Designing a minibinder against a cyanobacterial polyketide cyclase

The target, a polyketide cyclase from Cyanophyceae: MTKYNFITTWIIEAPREKVWSAIINYPTWPSWWKYVKSVIPVQESHRFTWTTPLLYQLAFDSQITRIEPPKLMELVAKGDVDGIGLWELESVETGTLVRYTWTVETTKLWMNILALLIRPLMEWNHNVIMQEGGEALARLLDAKLISAQAGNKF

The starting binder, a helical design of 93 residues: DLEEFFELLEENPEAFVLLIYEKMVKAAKLAKNEEELEDVLEGFIIIGNFVLKKLKKNGSPNYPEVKSLFKERFEKFKKEVERIRKERERERQ

Backbone model:
Amino acid sequence: MTKYNFITTWIIEAPREKVWSAIINYPTWPSWWKYVKSVIPVQESHRFTWTTPLLYQLAFDSQITRIEPPKLMELVAKGDVDGIGLWELESVETGTLVRYTWTVETTKLWMNILALLIRPLMEWNHNVIMQEGGEALARLLDAKLISAQAGNKF
Amino acid sequence: DLEEFFELLEENPEAFVLLIYEKMVKAAKLAKNEEELEDVLEGFIIIGNFVLKKLKKNGSPNYPEVKSLFKERFEKFKKEVERIRKERERERQ
């Protein structure tokens, strides 16, 4: 199993409550987030299907494991990847700081065997998804995306 | 990073594509069932298509060579996958 820990920080020129409302309404993500193909209820979870920049579809089932409105939402994921997504929102002088931590293990055999070779592709893929997501969320809220930054730290 | 990935590829396209081929053959041999084997086939296609799309978009002079190398290695890879399928059918009988 290959492990990834992606951290993305957005600063969006909008009130935290508006940013929070858009993020927690994840069934609507396909309507504004380019790479989210669908979010469909499946029993106690939602199945997220992504059409990624690598032209690969990624699917996993997620459900909320922790929520503290308007500042924190944590989801577990199982499927093509297994892991945890953590959304953290903080009000800052220029708007809202959004930190998204995506800690996952790949479950596909070829991804694990080629891990060292393809790690840059996987990192690029995630960063493109998150950059577009930040831009799209800002447009949805009629706000500016002040910054979007990526890091790989634990 | 992604820049380093393409630097290595463009320095020696034949060696780089061969490396991908060899790792994909290893993955195919480790696949435990047909589902995993199909995933490996899909993985080869994903990597090849991504690389070629990027080289074409960037106007790389290596695009024709890399395209030919991936086509050649993918044909060989498909033959290896078929050999693995036949071996698995014999073991089930």

The target site is largely hydrophobic. A helical stretch presents Leu109, Trp110, Ile113, Leu114, Leu116, Leu117, Ile118, Pro120, Leu121 and Trp124, while loops supply Pro53, Leu54 and Lys108, and a strand adds Leu55 and Tyr56. All structures and shifts in binding described here are computed, and none has been checked by measurement. Each variant changes the current lead, initially the starting binder, and is compared with it.

Leu2Lys and Met24Phe replace a first-helix leucine lying on target Leu121 and Trp124 and a second-helix methionine lying on target Trp110 and Leu114. Against the target, the pair is predicted to make a far worse binder. Phe24 keeps the methionine's partners, but Lys2 moves to target Pro120, and binder Phe5, Phe16 and Lys54 lose contacts. Disturbed packing around the first helix is a plausible cause.

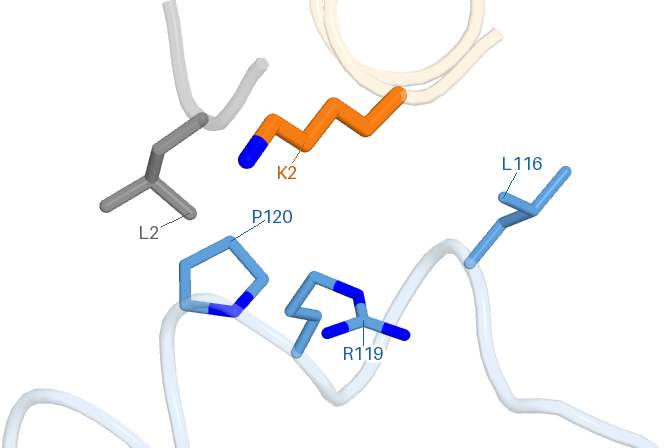
Leu2Lys near target Leu116, Arg119 and Pro120, with the old binder laid onto the new pose (old side chain gray, new orange, target blue). Here and below, any dashes link polar atoms that lie close in one sampled model; the discussion ignores those that don't recur across predictions.

Glu72Lys and Arg88His alter fourth-helix residues with no lasting target contact. This variant's engagement with the target likely remains steady. The new side chains also stay out of the interface, which probably explains the result.

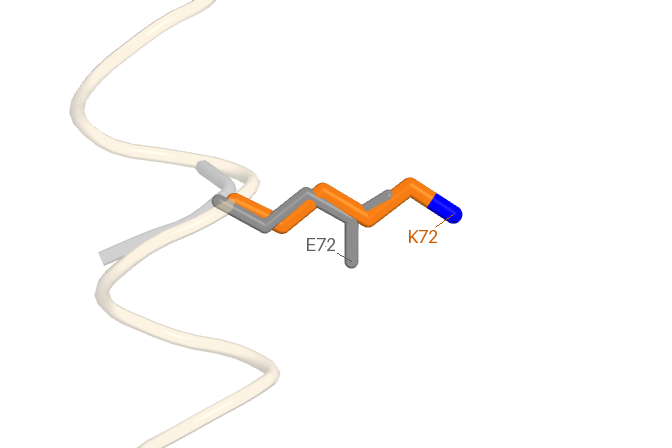
Glu72Lys, with no target residue close enough to draw.

Leu2Lys and Met24Phe return with Lys26Leu, at a second-helix position grazing target Ile113. Under these changes, the interface is expected to become much weaker. Leu26 grazes the same residue, and the earlier shift and losses recur, so the added leucine appears to compensate for little.

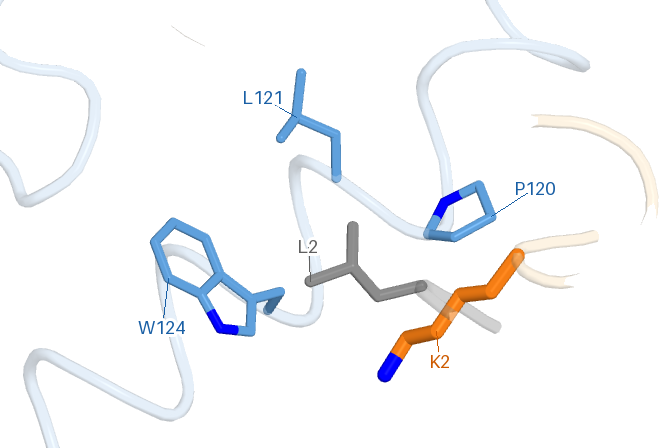
Leu2Lys beside target Pro120, Leu121 and Trp124.

Leu2Lys is next paired with Ile20Met, where the second-helix isoleucine just reaches target Leu117. The modelled complex seems far more loosely bound. Met20 brushes target Leu114 and Leu117, and Lys2 again leaves the leucine's partners for target Pro120. A loss without Phe24 casts more suspicion on Lys2.

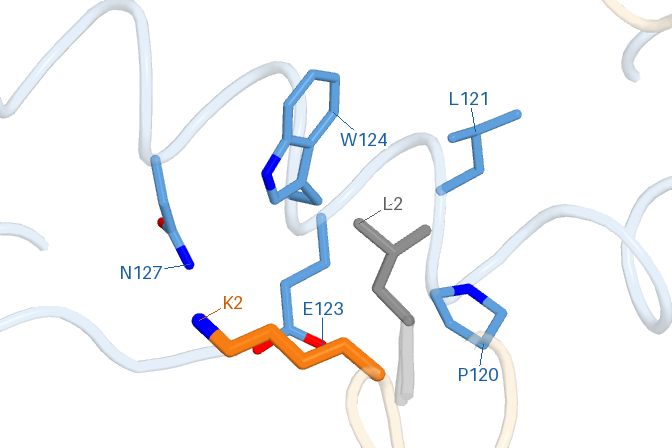
Leu2Lys among target Pro120, Leu121, Glu123 and Trp124.

Leu2Ala shortens the same leucine, while Lys53Arg replaces a third-helix residue skimming target Leu55. Modeling suggests that the binder loses much of its affinity. Arg53 settles against target Leu55, but Ala2 reaches only target Trp124, and binder Phe16 and Lys54 lose contacts. Alanine may be too small to cover this patch.

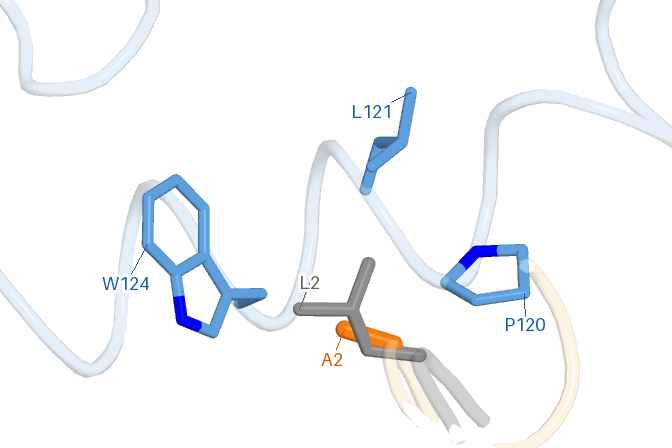
Leu2Ala beside target Pro120, Leu121 and Trp124.

Leu2Lys comes with Lys23Leu, replacing a second-helix lysine that rests on target Leu114. The prediction is a far worse binder. The variant cannot be placed reliably on the target, so there are no contacts to explain the loss.

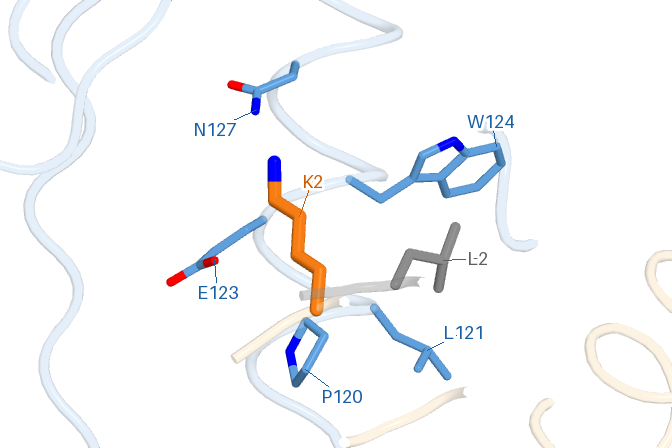
Leu2Lys near target Pro120, Leu121 and Trp124, with the variant laid onto the earlier design's pose.

Asp1Ser and Ile47Leu change the binder's first residue, which grazes target Pro120, and a third-helix residue against target Trp110. The variant's predicted engagement fades. Ser1 keeps the light contact, Leu47 turns to target Ile118, and binder Lys54 leaves target Trp124. Less cover for target Trp110 may be the cost in this setting.

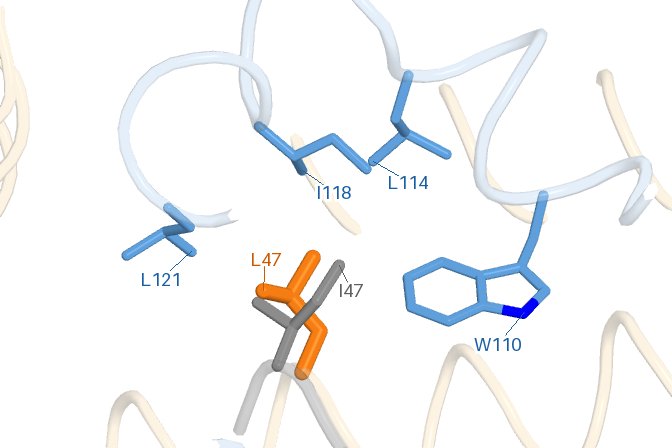
Ile47Leu among target Trp110, Leu114, Ile118 and Leu121.

Asp1Ser is paired with Leu8Arg, at a first-helix position with no consistent target contact. The interface is expected to become stronger. Ser1 still grazes target Pro120, and Arg8 just reaches target Leu117. Such faint contacts explain little, though arginine may suit the interface's watery rim. This variant becomes the current lead.

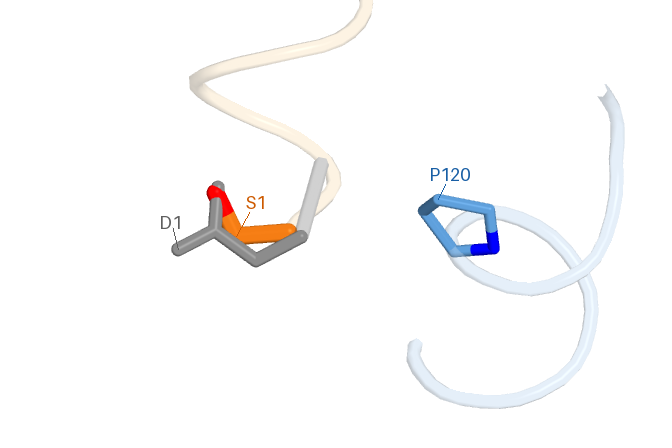
Asp1Ser beside target Pro120.

Phe5His and Leu30Val replace a first-helix ring on target Leu117 and Leu121 and a second-helix leucine on target Ile113. The computed complex seems much more loosely bound. His5 hydrogen-bonds to the backbone of target Leu116 and Leu117 but trades Leu121 for Pro120. Val30 shifts to target Leu109, and binder Phe16 loses target Leu117. The hydrogen bonds probably do not repay the lost hydrophobic packing.

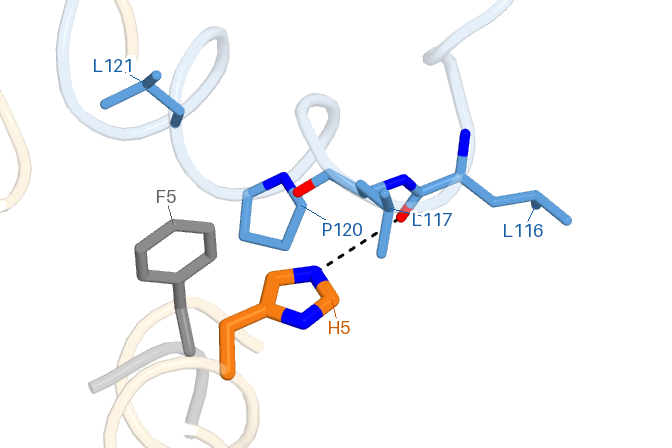
Phe5His among target Leu116, Leu117, Pro120 and Leu121.

Lys23Glu and Lys26Arg change the lysines resting on target Leu114 and brushing target Ile113, respectively. Modeling suggests that the binder retains its affinity. Glu23 lies against target Leu114 and Leu117, and Arg26 keeps its light contact. Position 23 may contribute more through its carbon chain than its charge.

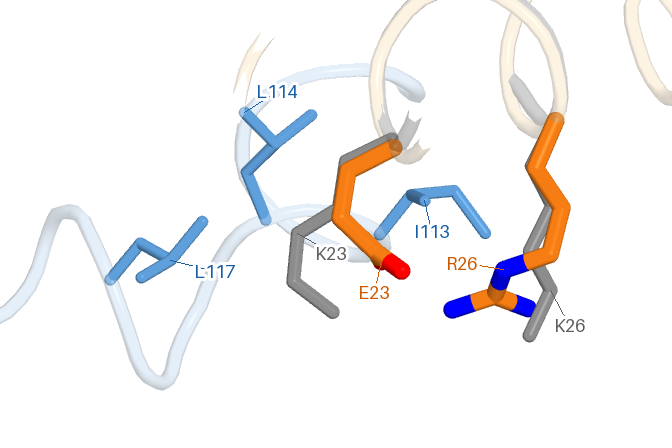
Lys23Glu and Lys26Arg near target Ile113, Leu114 and Leu117.

Leu19Lys and Leu30Phe replace second-helix leucines, one skimming target Leu117 and the other lying on target Ile113. Together they make for an essentially unchanged binder in the prediction. Lys19 has no stable contact, while Phe30 spans target Leu109 and Ile113. Their effects may be small or may cancel.

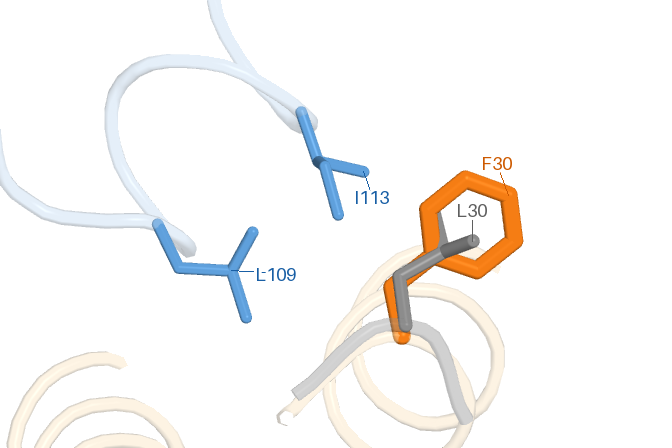
Leu30Phe beside target Leu109 and Ile113.

Pro13Ile changes a second-helix residue outside the interface, and Lys53Arg revisits the lysine skimming target Leu55. The variant's modelled engagement intensifies. Arg53 lies against that leucine, while Ile13 makes no lasting contact. Binder Lys23 gains target Ile113, and binder Ala27 and Val40 gain target Leu109, although Leu2 loses target Leu121. Arginine's broad end may add packing that Leu2Ala earlier masked, or removing proline may let the helix settle. Both changes enter the current lead.

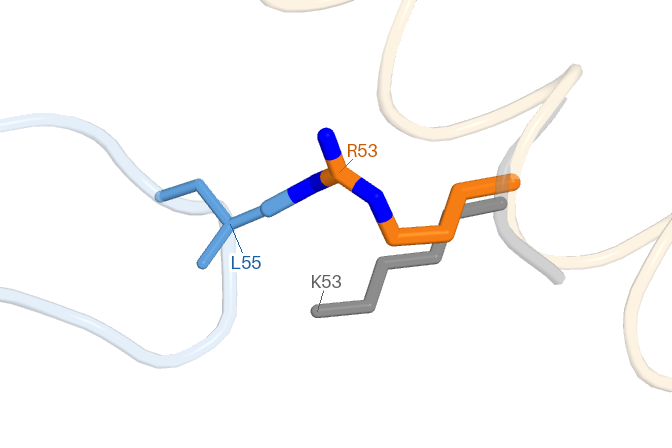
Lys53Arg beside target Leu55.

Phe16Leu and Ala27Ile alter the second helix, where the phenylalanine meets target Leu117 and the alanine meets target Leu109 and Ile113. The interface is predicted to become far weaker. No dependable bound arrangement emerges. Crowding at position 27 and loss of the ring at 16 are both possible causes.

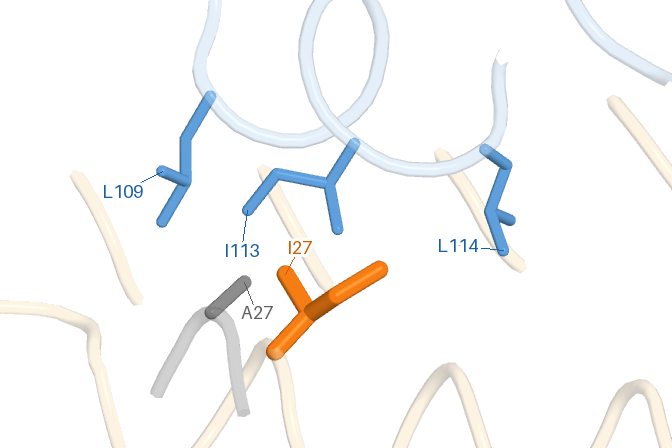
Ala27Ile near target Leu109, Ile113 and Leu114.

Met24Phe, Ile46Ser and Ile47Leu change residues that all touch target Trp110, with Met24 also on target Leu114 and third-helix Ile46 on target Tyr56. The modelled complex seems more tightly bound. Ser46 hydrogen-bonds to the backbone of target Leu55 and nestles against Leu55 and Tyr56. Phe24 keeps the methionine's partners, and Leu47 brushes target Leu114, Ile118 and Leu121. Binder Ala27 moves to target Trp110, while Leu30 picks up target Leu109.

The serine's bond is an attractive explanation, since the other two changes appeared earlier in poorer variants. However, Phe24 may also cover target Trp110 as its neighbours withdraw, and no variant separates these effects. All three enter the current lead.

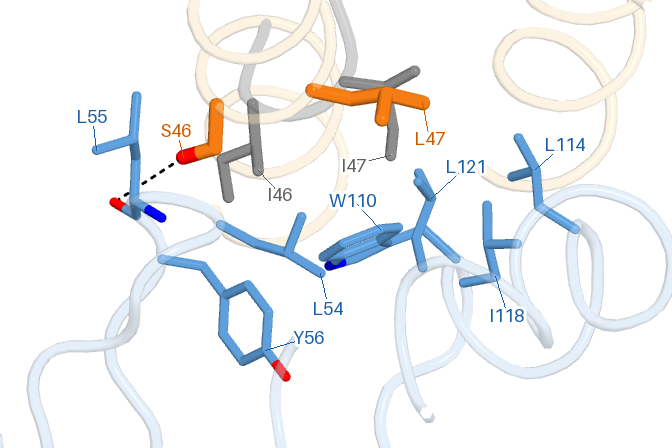
Ile46Ser and Ile47Leu near target Leu55, Tyr56, Trp110 and Ile118.

Leu2Glu, Phe5Trp and Phe24Trp replace residues now resting, respectively, on target Trp124, on Leu121, and on Trp110 and Leu114. Modeling suggests that affinity holds. Each keeps its partners, while Glu2 adds target Leu121 and Trp5 hydrogen-bonds to the backbone of target Leu117. Gains and losses elsewhere may balance. Position 2 apparently tolerates a charge in this combination, perhaps because glutamate stays on the patch that lysine left.

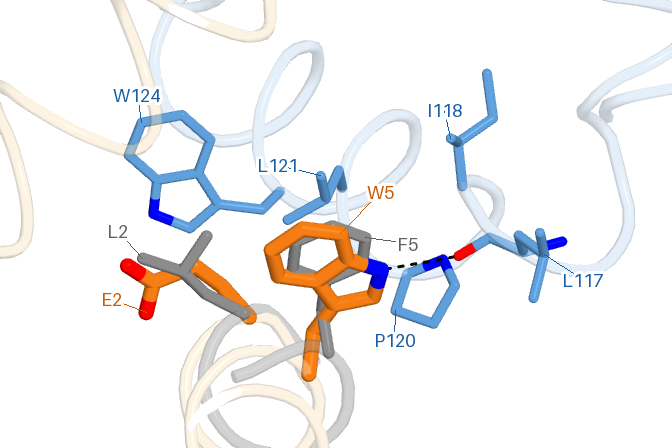
Leu2Glu and Phe5Trp near target Leu117, Leu121 and Trp124.

Phe5Leu and Lys23Val shorten the ring-bearing side chain on target Leu121 and the lysine across target Ile113 and Leu114. The pair is predicted to make a far worse binder. Its position on the target is too uncertain for contacts to be read, though both replacements may lack the necessary reach.

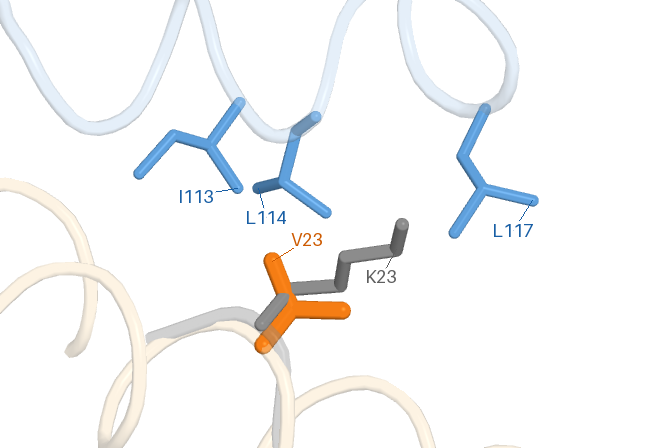
Lys23Val near target Ile113, Leu114 and Leu117.

Ser46Phe and Leu47Trp replace the serine bonded to target Leu55 and the leucine brushing target Leu114, Ile118 and Leu121. The variant's predicted engagement fades sharply. Phe46 meets target Leu54, Tyr56 and Trp110 without the hydrogen bond, and Trp47 lies on target Leu121. Binder Leu2 regains that leucine, but Leu19 and Lys54 lose their target contacts. The missing bond and the bulk of two adjacent rings may both contribute.

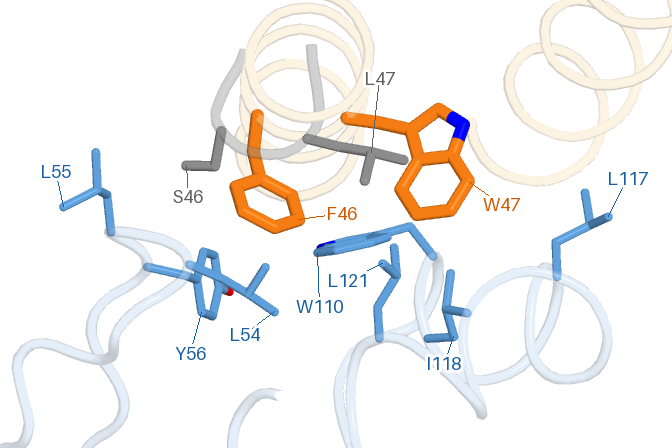
Ser46Phe and Leu47Trp among target Leu54, Leu55, Tyr56, Trp110 and Leu121.

The best design overall carries Asp1Ser, Leu8Arg, Pro13Ile, Met24Phe, Ile46Ser, Ile47Leu and Lys53Arg. It is predicted to bind far better than the starting binder, with a confidently modelled interface.

Its sequence: SLEEFFERLEENIEAFVLLIYEKFVKAAKLAKNEEELEDVLEGFISLGNFVLRKLKKNGSPNYPEVKSLFKERFEKFKKEVERIRKERERERQ

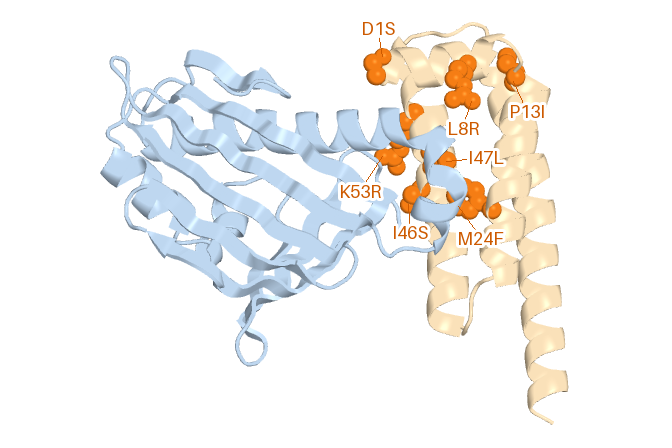
The final complex, with the target pale blue, the binder pale orange and side chains that differ from the start as orange spheres.

The predictions favor a binder that covers the target's hydrophobic helical stretch and also reaches its strand. On the first helix, that means a side chain at position 2 that lies along target Trp124, such as leucine, and a large aromatic at 5 against target Leu121. On the second, Phe16 meets target Leu117, a long side chain of either charge at 23 crosses target Leu114, and an aromatic at 24 joins the small Ala27 on target Trp110. On the third, the favored arrangement has Ser46 bonded to the backbone of target Leu55, with Phe50 and Arg53 against the same residue, and Asp39 in a salt bridge with target Lys108.

The predictions disfavor variants carrying lysine or alanine at binder position 2, histidine or leucine at 5, leucine or valine at 23, Leu16 with Ile27, or large rings at both 46 and 47. Every variant combines changes, so these preferences are firmer for the combinations than for any single residue.